The starting design is a 65-residue helical minibinder that has no reliably predicted position on its target, a DUF4240 domain-containing protein from Chitinophaga. All structures and binding effects described here come from computation, not from measurement.

Target sequence: MNMQAIFDHFNTHQEIPVDDVTWMIANKLEVYNALQVRTNRNFAIRLLASLVDLRKTYMHDIGIQDIAFGCLMVALHRQIGDCLLVWKAKNTDFDTYCGVDIELVPFMGLPATIAYLKTNTDPDAAKALTYIAGCDEEEDFGDLDRYYAHNDQHWFMTM

Starting binder sequence: MDLKELVKKIKDKKLRRLLERLAKAIENGESFDKDYVKILLRRLKRRNKKYAPDIDKVIKVLEKL

Modelled complex:
């Protein structure tokens, strides 16, 4: 199993098989490095969706760290609208709500994220905005530039 | 115990937000890792002495589920 074979399968069938997901959560740094070499937003979105779906079905097989990993792969493509996908993934269940880093949601920065959420009519956008409004910017988010400076070192990338 | 009434008394934004979401999870019958949540609550108890008795009540609710 390697990333090229996984990408080839995705490009041909528009799917990520369970075995490919299982391999990728065991080889997160290889996935990260491959997506840094050649970005693929549609793959990252499908990977996150697959992780969420598998967690809903097989909770013990997909950990909080695996959901956070998928969120980071989406966040690194820096498309502002995807902050809502990351928010929804953080809210998969109570455990992911508690454990998935809130810093993954405003990956484009707090001002841009807040502006986007205010204009989005999705009910989840209002919930995300309310959540962020209840945060202390310094205490809860700290330095987002520093958070994203060493993406291979996050707690969820090494588990 | 009524987590909704407990939550109304809490002024700490982080603790209130967590307990509101926990109350919703319990109401909806969501499956979650009770042991993980108890560890999280014990950490919050150390950082939030004002609400320590309230956090203990929540831990007791989790032990009964």
């Amino acid at each position: 199993m390697n990333m090229q074979a996984i990408f080839d399968h995705f490009n041909t069938h528009q799917e990520i098989p369970v075995d490919d997901v299982t391999w990728m959560i065991a080889n997160k740094l290889e996935v990260y490095n491959a997506l840094q070499v050649r970005t693929n937003r549609n793959f990252a979105i499908r990977l996150l969706a697959s992780l969420v779906d598998l967690r809903k079905t097989y909770m013990h097989d997909i950990g909080i760290q695996d959901i956070a990993f998928g969120c980071l792969m989406v966040a690194l493509h820096r498309q502002i609208g995807d902050c809502l996908l990351v928010w929804k993934a953080k809210n998969t269940d109570f455990d992911t709500y508690c454990g998935v880093d809130i810093e993954l949601v405003p990956f484009m920065g707090l001002p841009a994220t807040i502006a986007y959420l205010k204009t989005n009519t999705d009910p989840d956008a209002a919930k995300a905005l309310t959540y962020i409004a209840g945060c202390d910017e310094e205490e809860d988010f700290g330095d987002l530039d520093r958070y994203y400076a060493h993406n291979d070192q996050h707690w969820f990338m090494t588990m | 115990m009524d987590l909704k009434e407990l939550v109304k008394k809490i002024k700490d934004k982080k603790l209130r937000r967590l307990l509101e979401r926990l109350a919703k999870a319990i109401e909806n019958g969501e499956s979650f890792d009770k042991d993980y949540v108890k560890i999280l609550l014990r950490r919050l108890k150390r950082r939030n002495k004002k609400y320590a008795p309230d956090i203990d009540k929540v831990i007791k609710v989790l032990e009964k589920l």

Each trial edits the incumbent, meaning the best design so far, and is compared with it. Residues belong to the binder unless they are identified as the target's.

## Trial 1

L22F/E30A/Y36H weakens predicted binding. The edits enlarge a hydrophobic side chain in helix 2, remove a negative charge from the following loop and put a smaller, more polar ring in helix 3. Neither design can be placed on the target with confidence, so contacts cannot explain the loss.

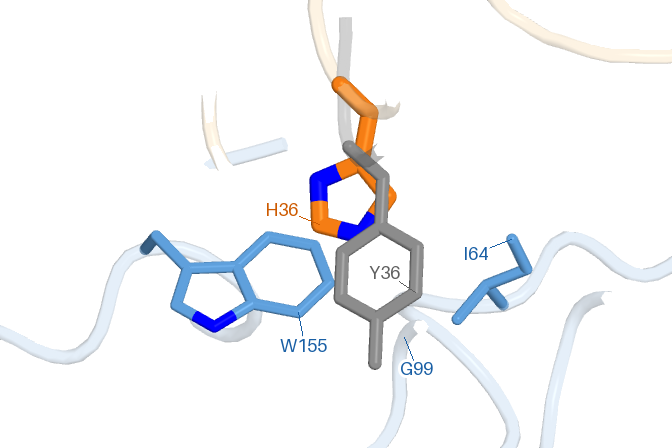
Y36H is shown near target I64, G99 and W155, with the old binder laid onto the new pose, the old side chain gray, the new one orange and target residues blue. Only one of the repeated predictions is pictured each time, with dashes for its possible hydrogen bonds; the text goes by what most predictions agree on, which may be fewer bonds.

## Trial 2

Once E30A/F32M/L40F is in the sequence, affinity is expected to be lower. The loop gives up an acid and an aromatic ring, while helix 3 gains a ring. There is still no dependable interface to interpret, and the starting design remains the incumbent.

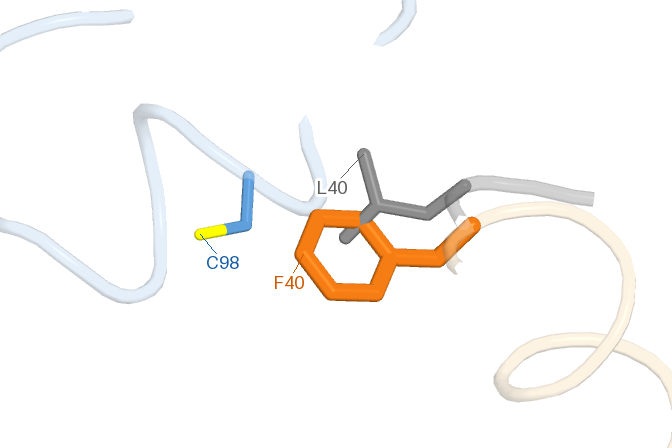
L40F is shown beside target C98, with the old binder laid onto the new pose.

## Trial 3

Consider R17N/R21M/D33N/L40F, which worsens computed binding. Two arginines in helix 2 become neutral, as does a loop aspartate, and position 40 grows bulkier. The binder's placement stays uncertain, leaving the result unexplained, and the edits are dropped.

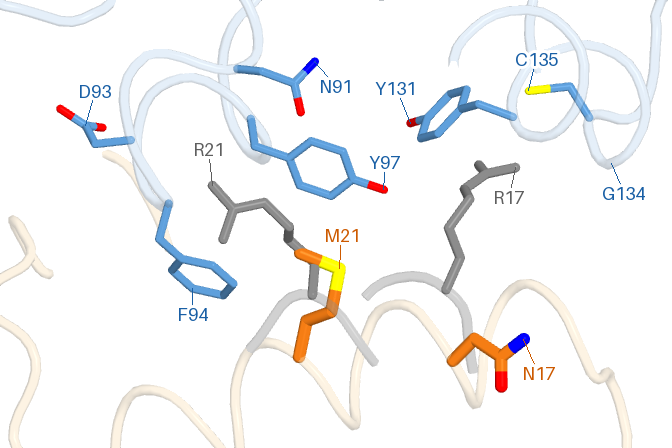
R21M and R17N are shown with target N91, D93, F94, Y97 and Y131.

## Trial 4

Should K13P/R21M/R47K be made, recognition of the target is predicted to improve greatly. The binder now takes a well-defined position. In helix 2, P13 rests against target G134, and M21 lies on target F94 and Y97. In helix 3, K47 forms salt bridges with target E139 and D140.

Methionine plausibly suits the aromatic patch better than a charged arginine, and proline may steady the start of helix 2. No edit can be credited alone, and R21M also appeared in the losing set of trial 3. All three pass into the new incumbent.

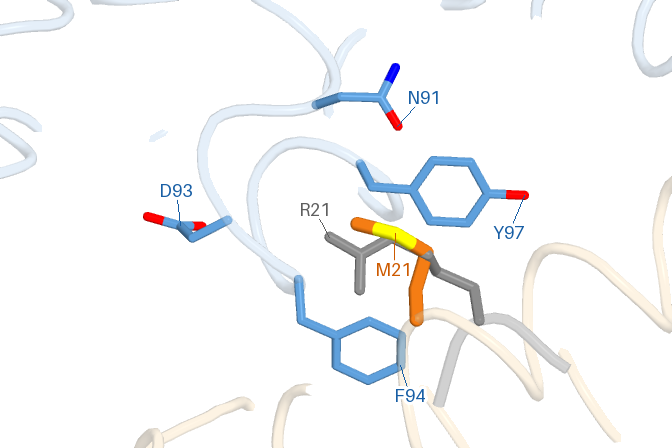
R21M is shown with target N91, D93, F94 and Y97.

## Trial 5

With R17V/L18M/E30D, the modelled binder holds the target far less firmly and loses its defined position. In the incumbent, R17 hydrogen-bonds to target N91 and lies along target Y97 and Y131, L18 touches target F94 and Y97, and E30 hydrogen-bonds to the backbone of target F94. Valine cannot supply a side-chain hydrogen bond, and aspartate has less reach than glutamate, so either change could contribute. The incumbent stays.

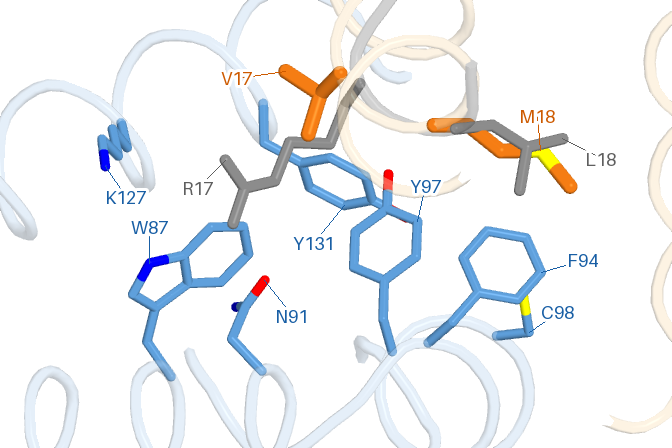
R17V and L18M are shown with target N91, F94, Y97 and Y131.

## Trial 6

E30G/K47R sharply weakens predicted binding, and the binder sits differently. G30 makes no lasting contact, whereas E30 bonded to the backbone of target F94. R47 trades the salt bridges to target E139 and D140 for contact with target Y131 and a hydrogen bond to its backbone. Losing both polar anchors probably outweighs any relief from removing an acid near target D93. Neither edit is kept.

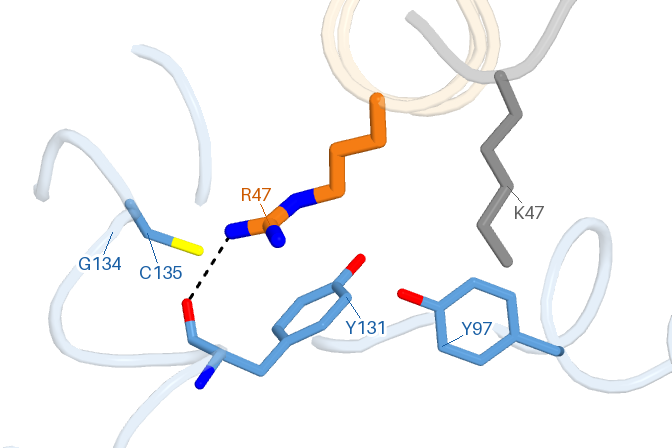
K47R is shown with target Y97, Y131, G134 and C135, with the old binder laid onto the new pose.

## Trial 7

Once R17H/L18M/S31D/R43E is in the sequence, computed affinity is higher. H17 keeps arginine's hydrogen bond to target N91 and its contacts with target Y97 and Y131. It also reaches target W87 and avoids the like-charge pairing with target K127. A compact, mostly neutral ring seems a better match for this aromatic site beside a lysine.

M18 meets target F94 and Y97 as leucine did, position 31 still only grazes target D95, and position 43 has no persistent contact before or after. Elsewhere, K14 gains contact with target G134 and M21 with target N91 and D93, while Y36 leaves target C98. The four edits are carried forward together, their separate shares unknown.

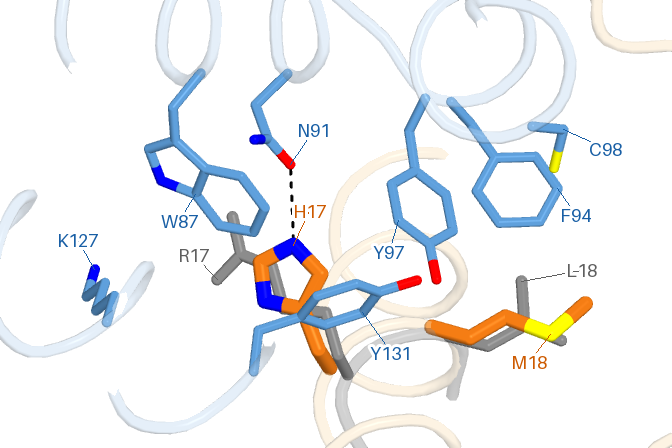
R17H and L18M are shown with target W87, N91, F94, Y97, K127 and Y131.

## Trial 8

Consider V37A/P53G, which improves predicted binding. A37 in helix 3 touches target F94 just as valine did, and neighbouring Y36 regains target C98. Position 53 in helix 4 makes no sustained contact in either form. A smaller side chain at 37 may let helix 3 settle closer, though removing the proline could also help indirectly. This design becomes the incumbent.

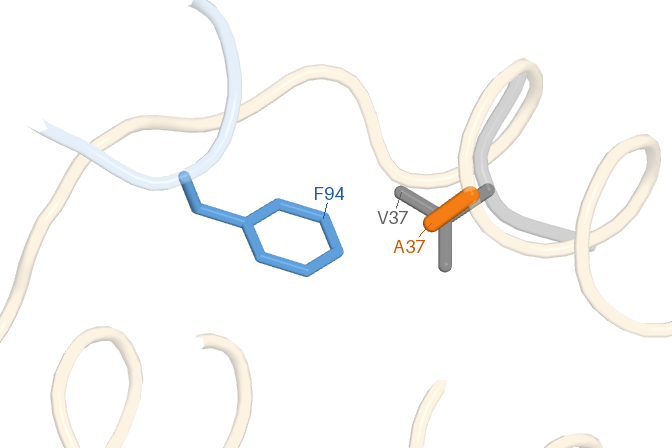
V37A is shown beside target F94.

## Trial 9

Should K14R/L22S/D31F/A37S be made, recognition is expected to deteriorate badly, with no trustworthy placement left. In the incumbent, L22 and A37 both touch target F94, and polar serines are probably poor partners for that ring. The set also alters K14, which pairs with target D140, and adds bulk at 31, where aspartate only brushes target M59, H60 and D95. None of it is retained.

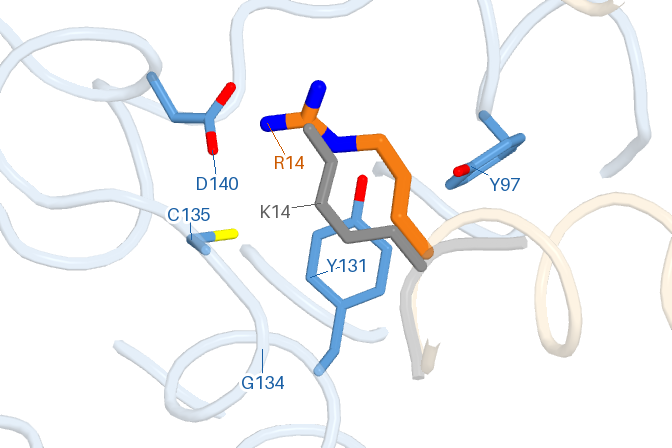
K14R is shown near target Y131, G134, C135 and D140, with the variant laid onto the earlier design's pose.

## Trial 10

With P13K/I39Y/D54L, the binder is predicted to hold the target much less firmly, and its position becomes uncertain. Of the replaced residues, only P13 has steady contacts, with target T130 and G134. That suggests a role for the proline, although I39Y in helix 3 and D54L in helix 4 could disturb the binder's own fold. The incumbent is unchanged.

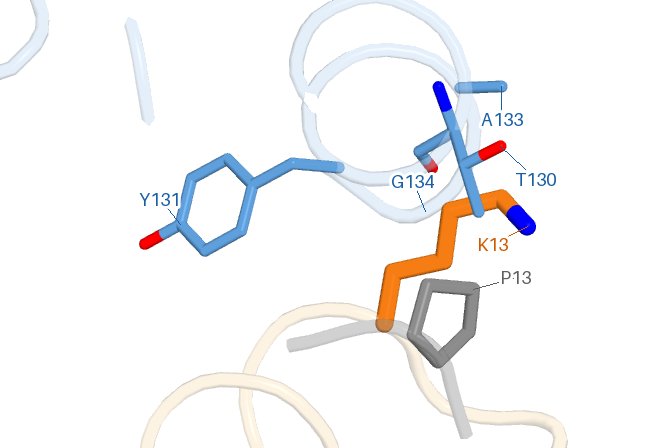
P13K is overlaid on the earlier pose beside target T130, Y131, A133 and G134.

## Trial 11

H17R/L40K weakens modelled binding, although the binder stays in place. R17 retains the hydrogen bond to target N91, but loses target W87 and again brings positive charge near target K127. K40 touches target C98 as leucine did.

Elsewhere, M18 gains a backbone hydrogen bond to target Y97, K47 adds packing against target E139, and K24 is no longer close to target K127, while M21 loses target D93. The result fits the preference for histidine suggested by trial 7, though a charge at 40 may share the blame. Both edits are discarded.

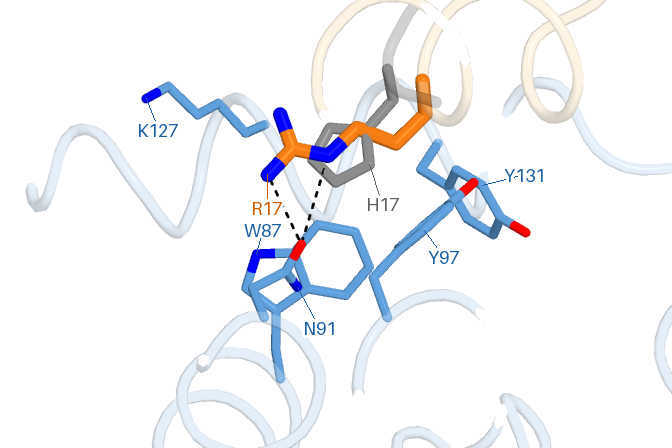
H17R is shown with target W87, N91, Y97, K127 and Y131.

## Trial 12

Once M18V/L22F/A25T/D33R is in the sequence, predicted affinity is far lower and no clear interface remains. M18, L22 and A25 form a stripe along helix 2 that meets target F94, while D33 makes a backbone hydrogen bond to target D95. Beta-branched valine and threonine are less at home in a helix, and phenylalanine may crowd the target's ring. The incumbent stands.

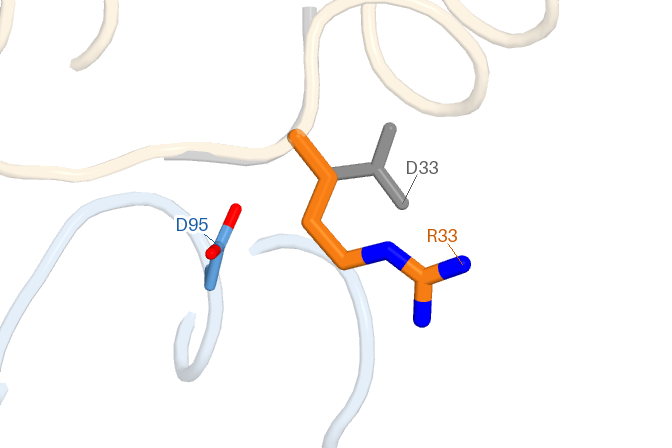
D33R is overlaid on the earlier pose beside target D95.

## Trial 13

Consider K14Y/M21R/L22D/E30D, which greatly worsens computed binding and leaves the binder without a settled position. M21 and L22 both cover target F94 in the incumbent, and charged replacements would probably be costly to bury there. Tyrosine at 14 also cannot form the salt bridge to target D140, and the acid at 30 is shortened. The edits are dropped.

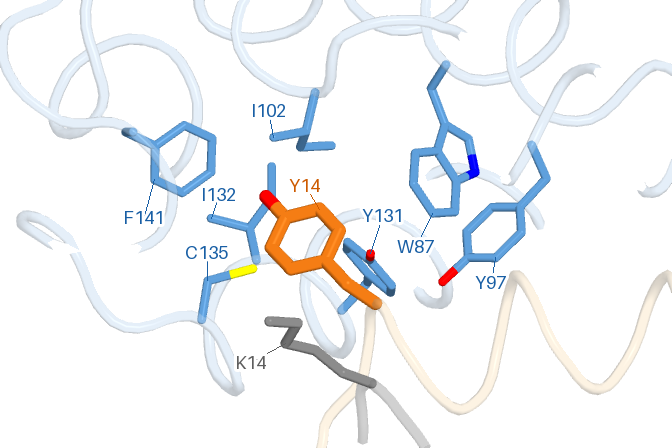
K14Y is overlaid on the earlier pose among target W87, Y97, Y131, C135 and F141.

## Trial 14

Should L22W/D33S/L40E be made, predicted recognition deteriorates steeply, and the binder can no longer be placed reliably. Tryptophan may be too large for the space L22 fills beside target F94, and glutamate puts a charge where L40 meets target C98. The bond from D33 to target D95 uses the binder's backbone, so the effect of serine is harder to judge. Nothing is carried forward.

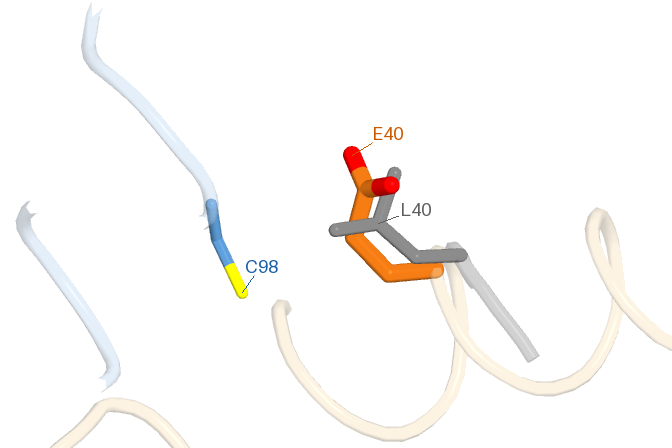
L40E is overlaid on the earlier pose beside target C98.

## Trial 15

With K14T/E30R, the binder is expected to hold the target far less firmly, in no well-defined orientation. K14 stretches across target Y131, G134 and C135 to pair with target D140, and threonine has neither the length nor the charge to do so. Arginine at 30 might look like a good partner for target D93, but it cannot accept a hydrogen bond as glutamate can, which may cost the link to the backbone of target F94. The incumbent stays.

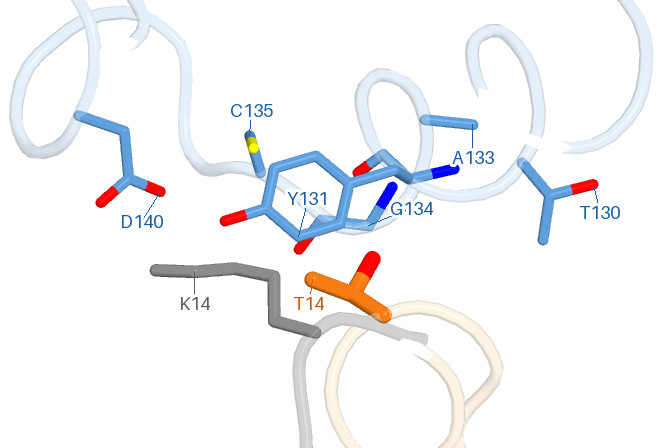
K14T is overlaid on the earlier pose near target Y131, G134, C135 and D140.

## Trial 16

L22Y/E30L/K47F severely weakens predicted binding and leaves the interface unresolved. Tyrosine adds bulk and a hydroxyl where L22 meets target F94. The nonpolar side chains at 30 and 47 cannot reproduce the hydrogen bond to the backbone of target F94 or the salt bridge to target E139. Extra hydrophobic surface apparently does not make up for these changes, and the set is rejected.

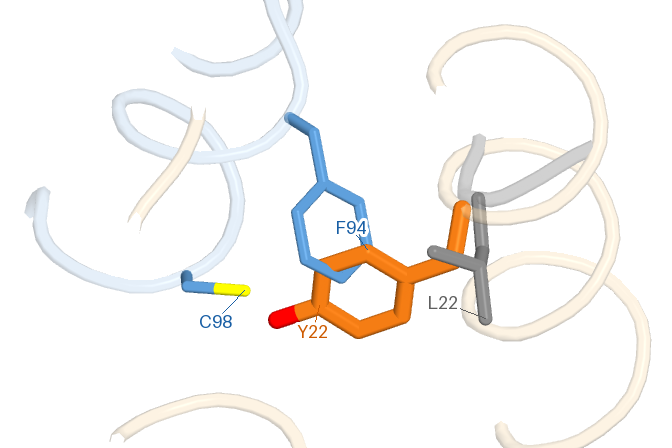
L22Y is overlaid on the earlier pose beside target F94 and C98.

## Trial 17

Once M21Q/K24N/E30M/Y36G is in the sequence, computed affinity is much lower, with no credible placement. K24N removes a positive charge near target K127, but any benefit appears to be swamped. Glutamine is more polar than M21, which lies on target F94 and Y97, and methionine lacks the carboxylate of E30. Glycine deletes the ring that touches target C98 and may loosen helix 3. The incumbent is retained.

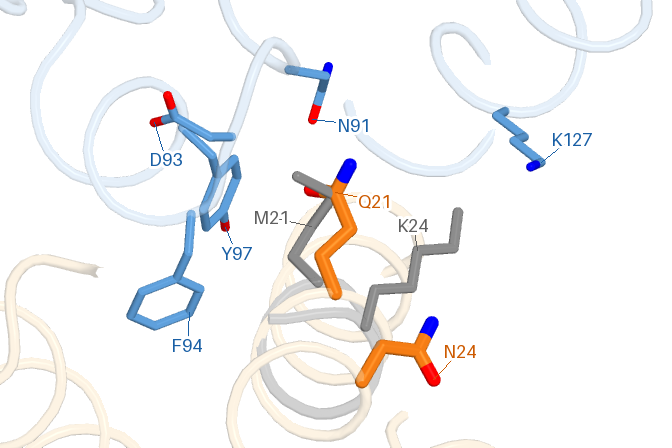
M21Q and K24N are overlaid on the earlier pose with target N91, D93, F94, Y97 and K127.

## Trial 18

Consider D33H/Y36M, which makes modelled binding far worse and the binder's position unclear. The incumbent uses these residues for a backbone hydrogen bond to target D95 and for contact with target C98. Both replacements could in principle do the same, so contacts alone do not explain the size of the loss. Aspartate may help shape the entry to helix 3, or the flat ring at 36 may matter. Neither edit is kept.

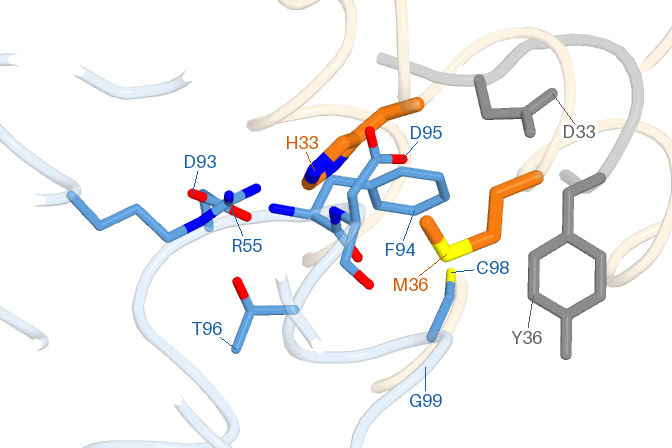
Y36M and D33H are overlaid on the earlier pose near target F94, D95, T96 and C98.

## Trial 19

Should K14Q/F32A/A37L be made, recognition is predicted to deteriorate greatly, and no dependable complex emerges. Glutamine lacks the charge that pairs K14 with target D140. F32 and A37 both touch target F94, so shrinking one may open a gap while enlarging the other may crowd the ring. The edits are not adopted.

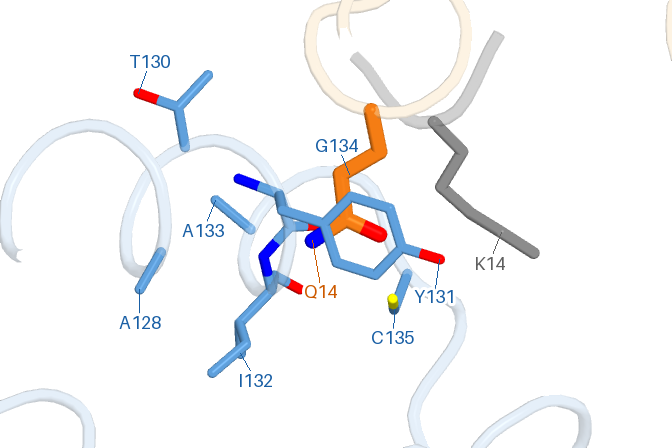
K14Q is overlaid on the earlier pose near target T130, Y131, G134 and C135.

## The final design and what the target wants

The best design overall is the one from trial 8, which is predicted to bind far better than the start and has a confidently modelled interface. It combines K13P/R21M/R47K, R17H/L18M/S31D/R43E and V37A/P53G.

Final binder sequence: MDLKELVKKIKDPKLRHMLEMLAKAIENGEDFDKDYAKILLRELKRKNKKYAGDIDKVIKVLEKL

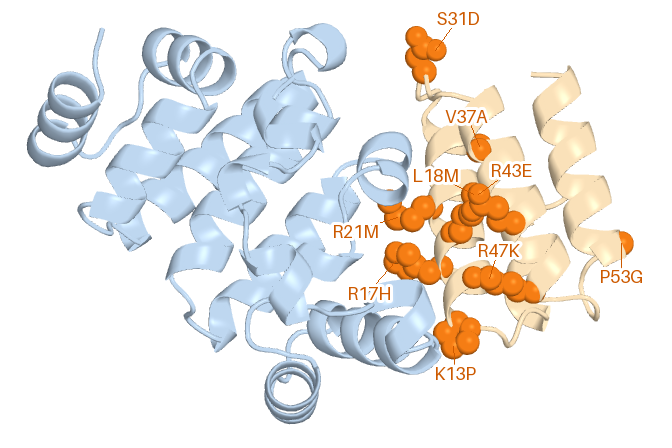
The whole final complex is shown with the target pale blue, the binder pale orange and the side chains that differ from the start as orange spheres.

The predictions favor a closely fitted hydrophobic cradle around target F94, built from M18, M21, L22 and A25 in helix 2, F32 in the loop and A37 in helix 3. That means flexible nonpolar side chains at 18 and 21, which also cover target Y97, a medium aliphatic one at 22, an aromatic one at 32 and small ones at 25 and 37. Y36 and L40 extend this surface over target C98. At 17, the favored residue is histidine, which meets target W87, Y97 and Y131 while hydrogen-bonding to target N91, and at 13 it is proline, against target T130 and G134.

Around this core, the predictions favor lysines at 14 and 47 to pair with target D140 and E139, glutamate at 30 to reach the backbone of target F94, and a loop that presents the backbone of D33 to target D95. They disfavor designs that put charged or polar residues in the cradle, add bulk at 22 or 37, return arginine to 17 beside target K127, or replace the polar anchors at 14, 30 and 47. Because every trial changes several residues, each of these preferences is an inference from combined edits.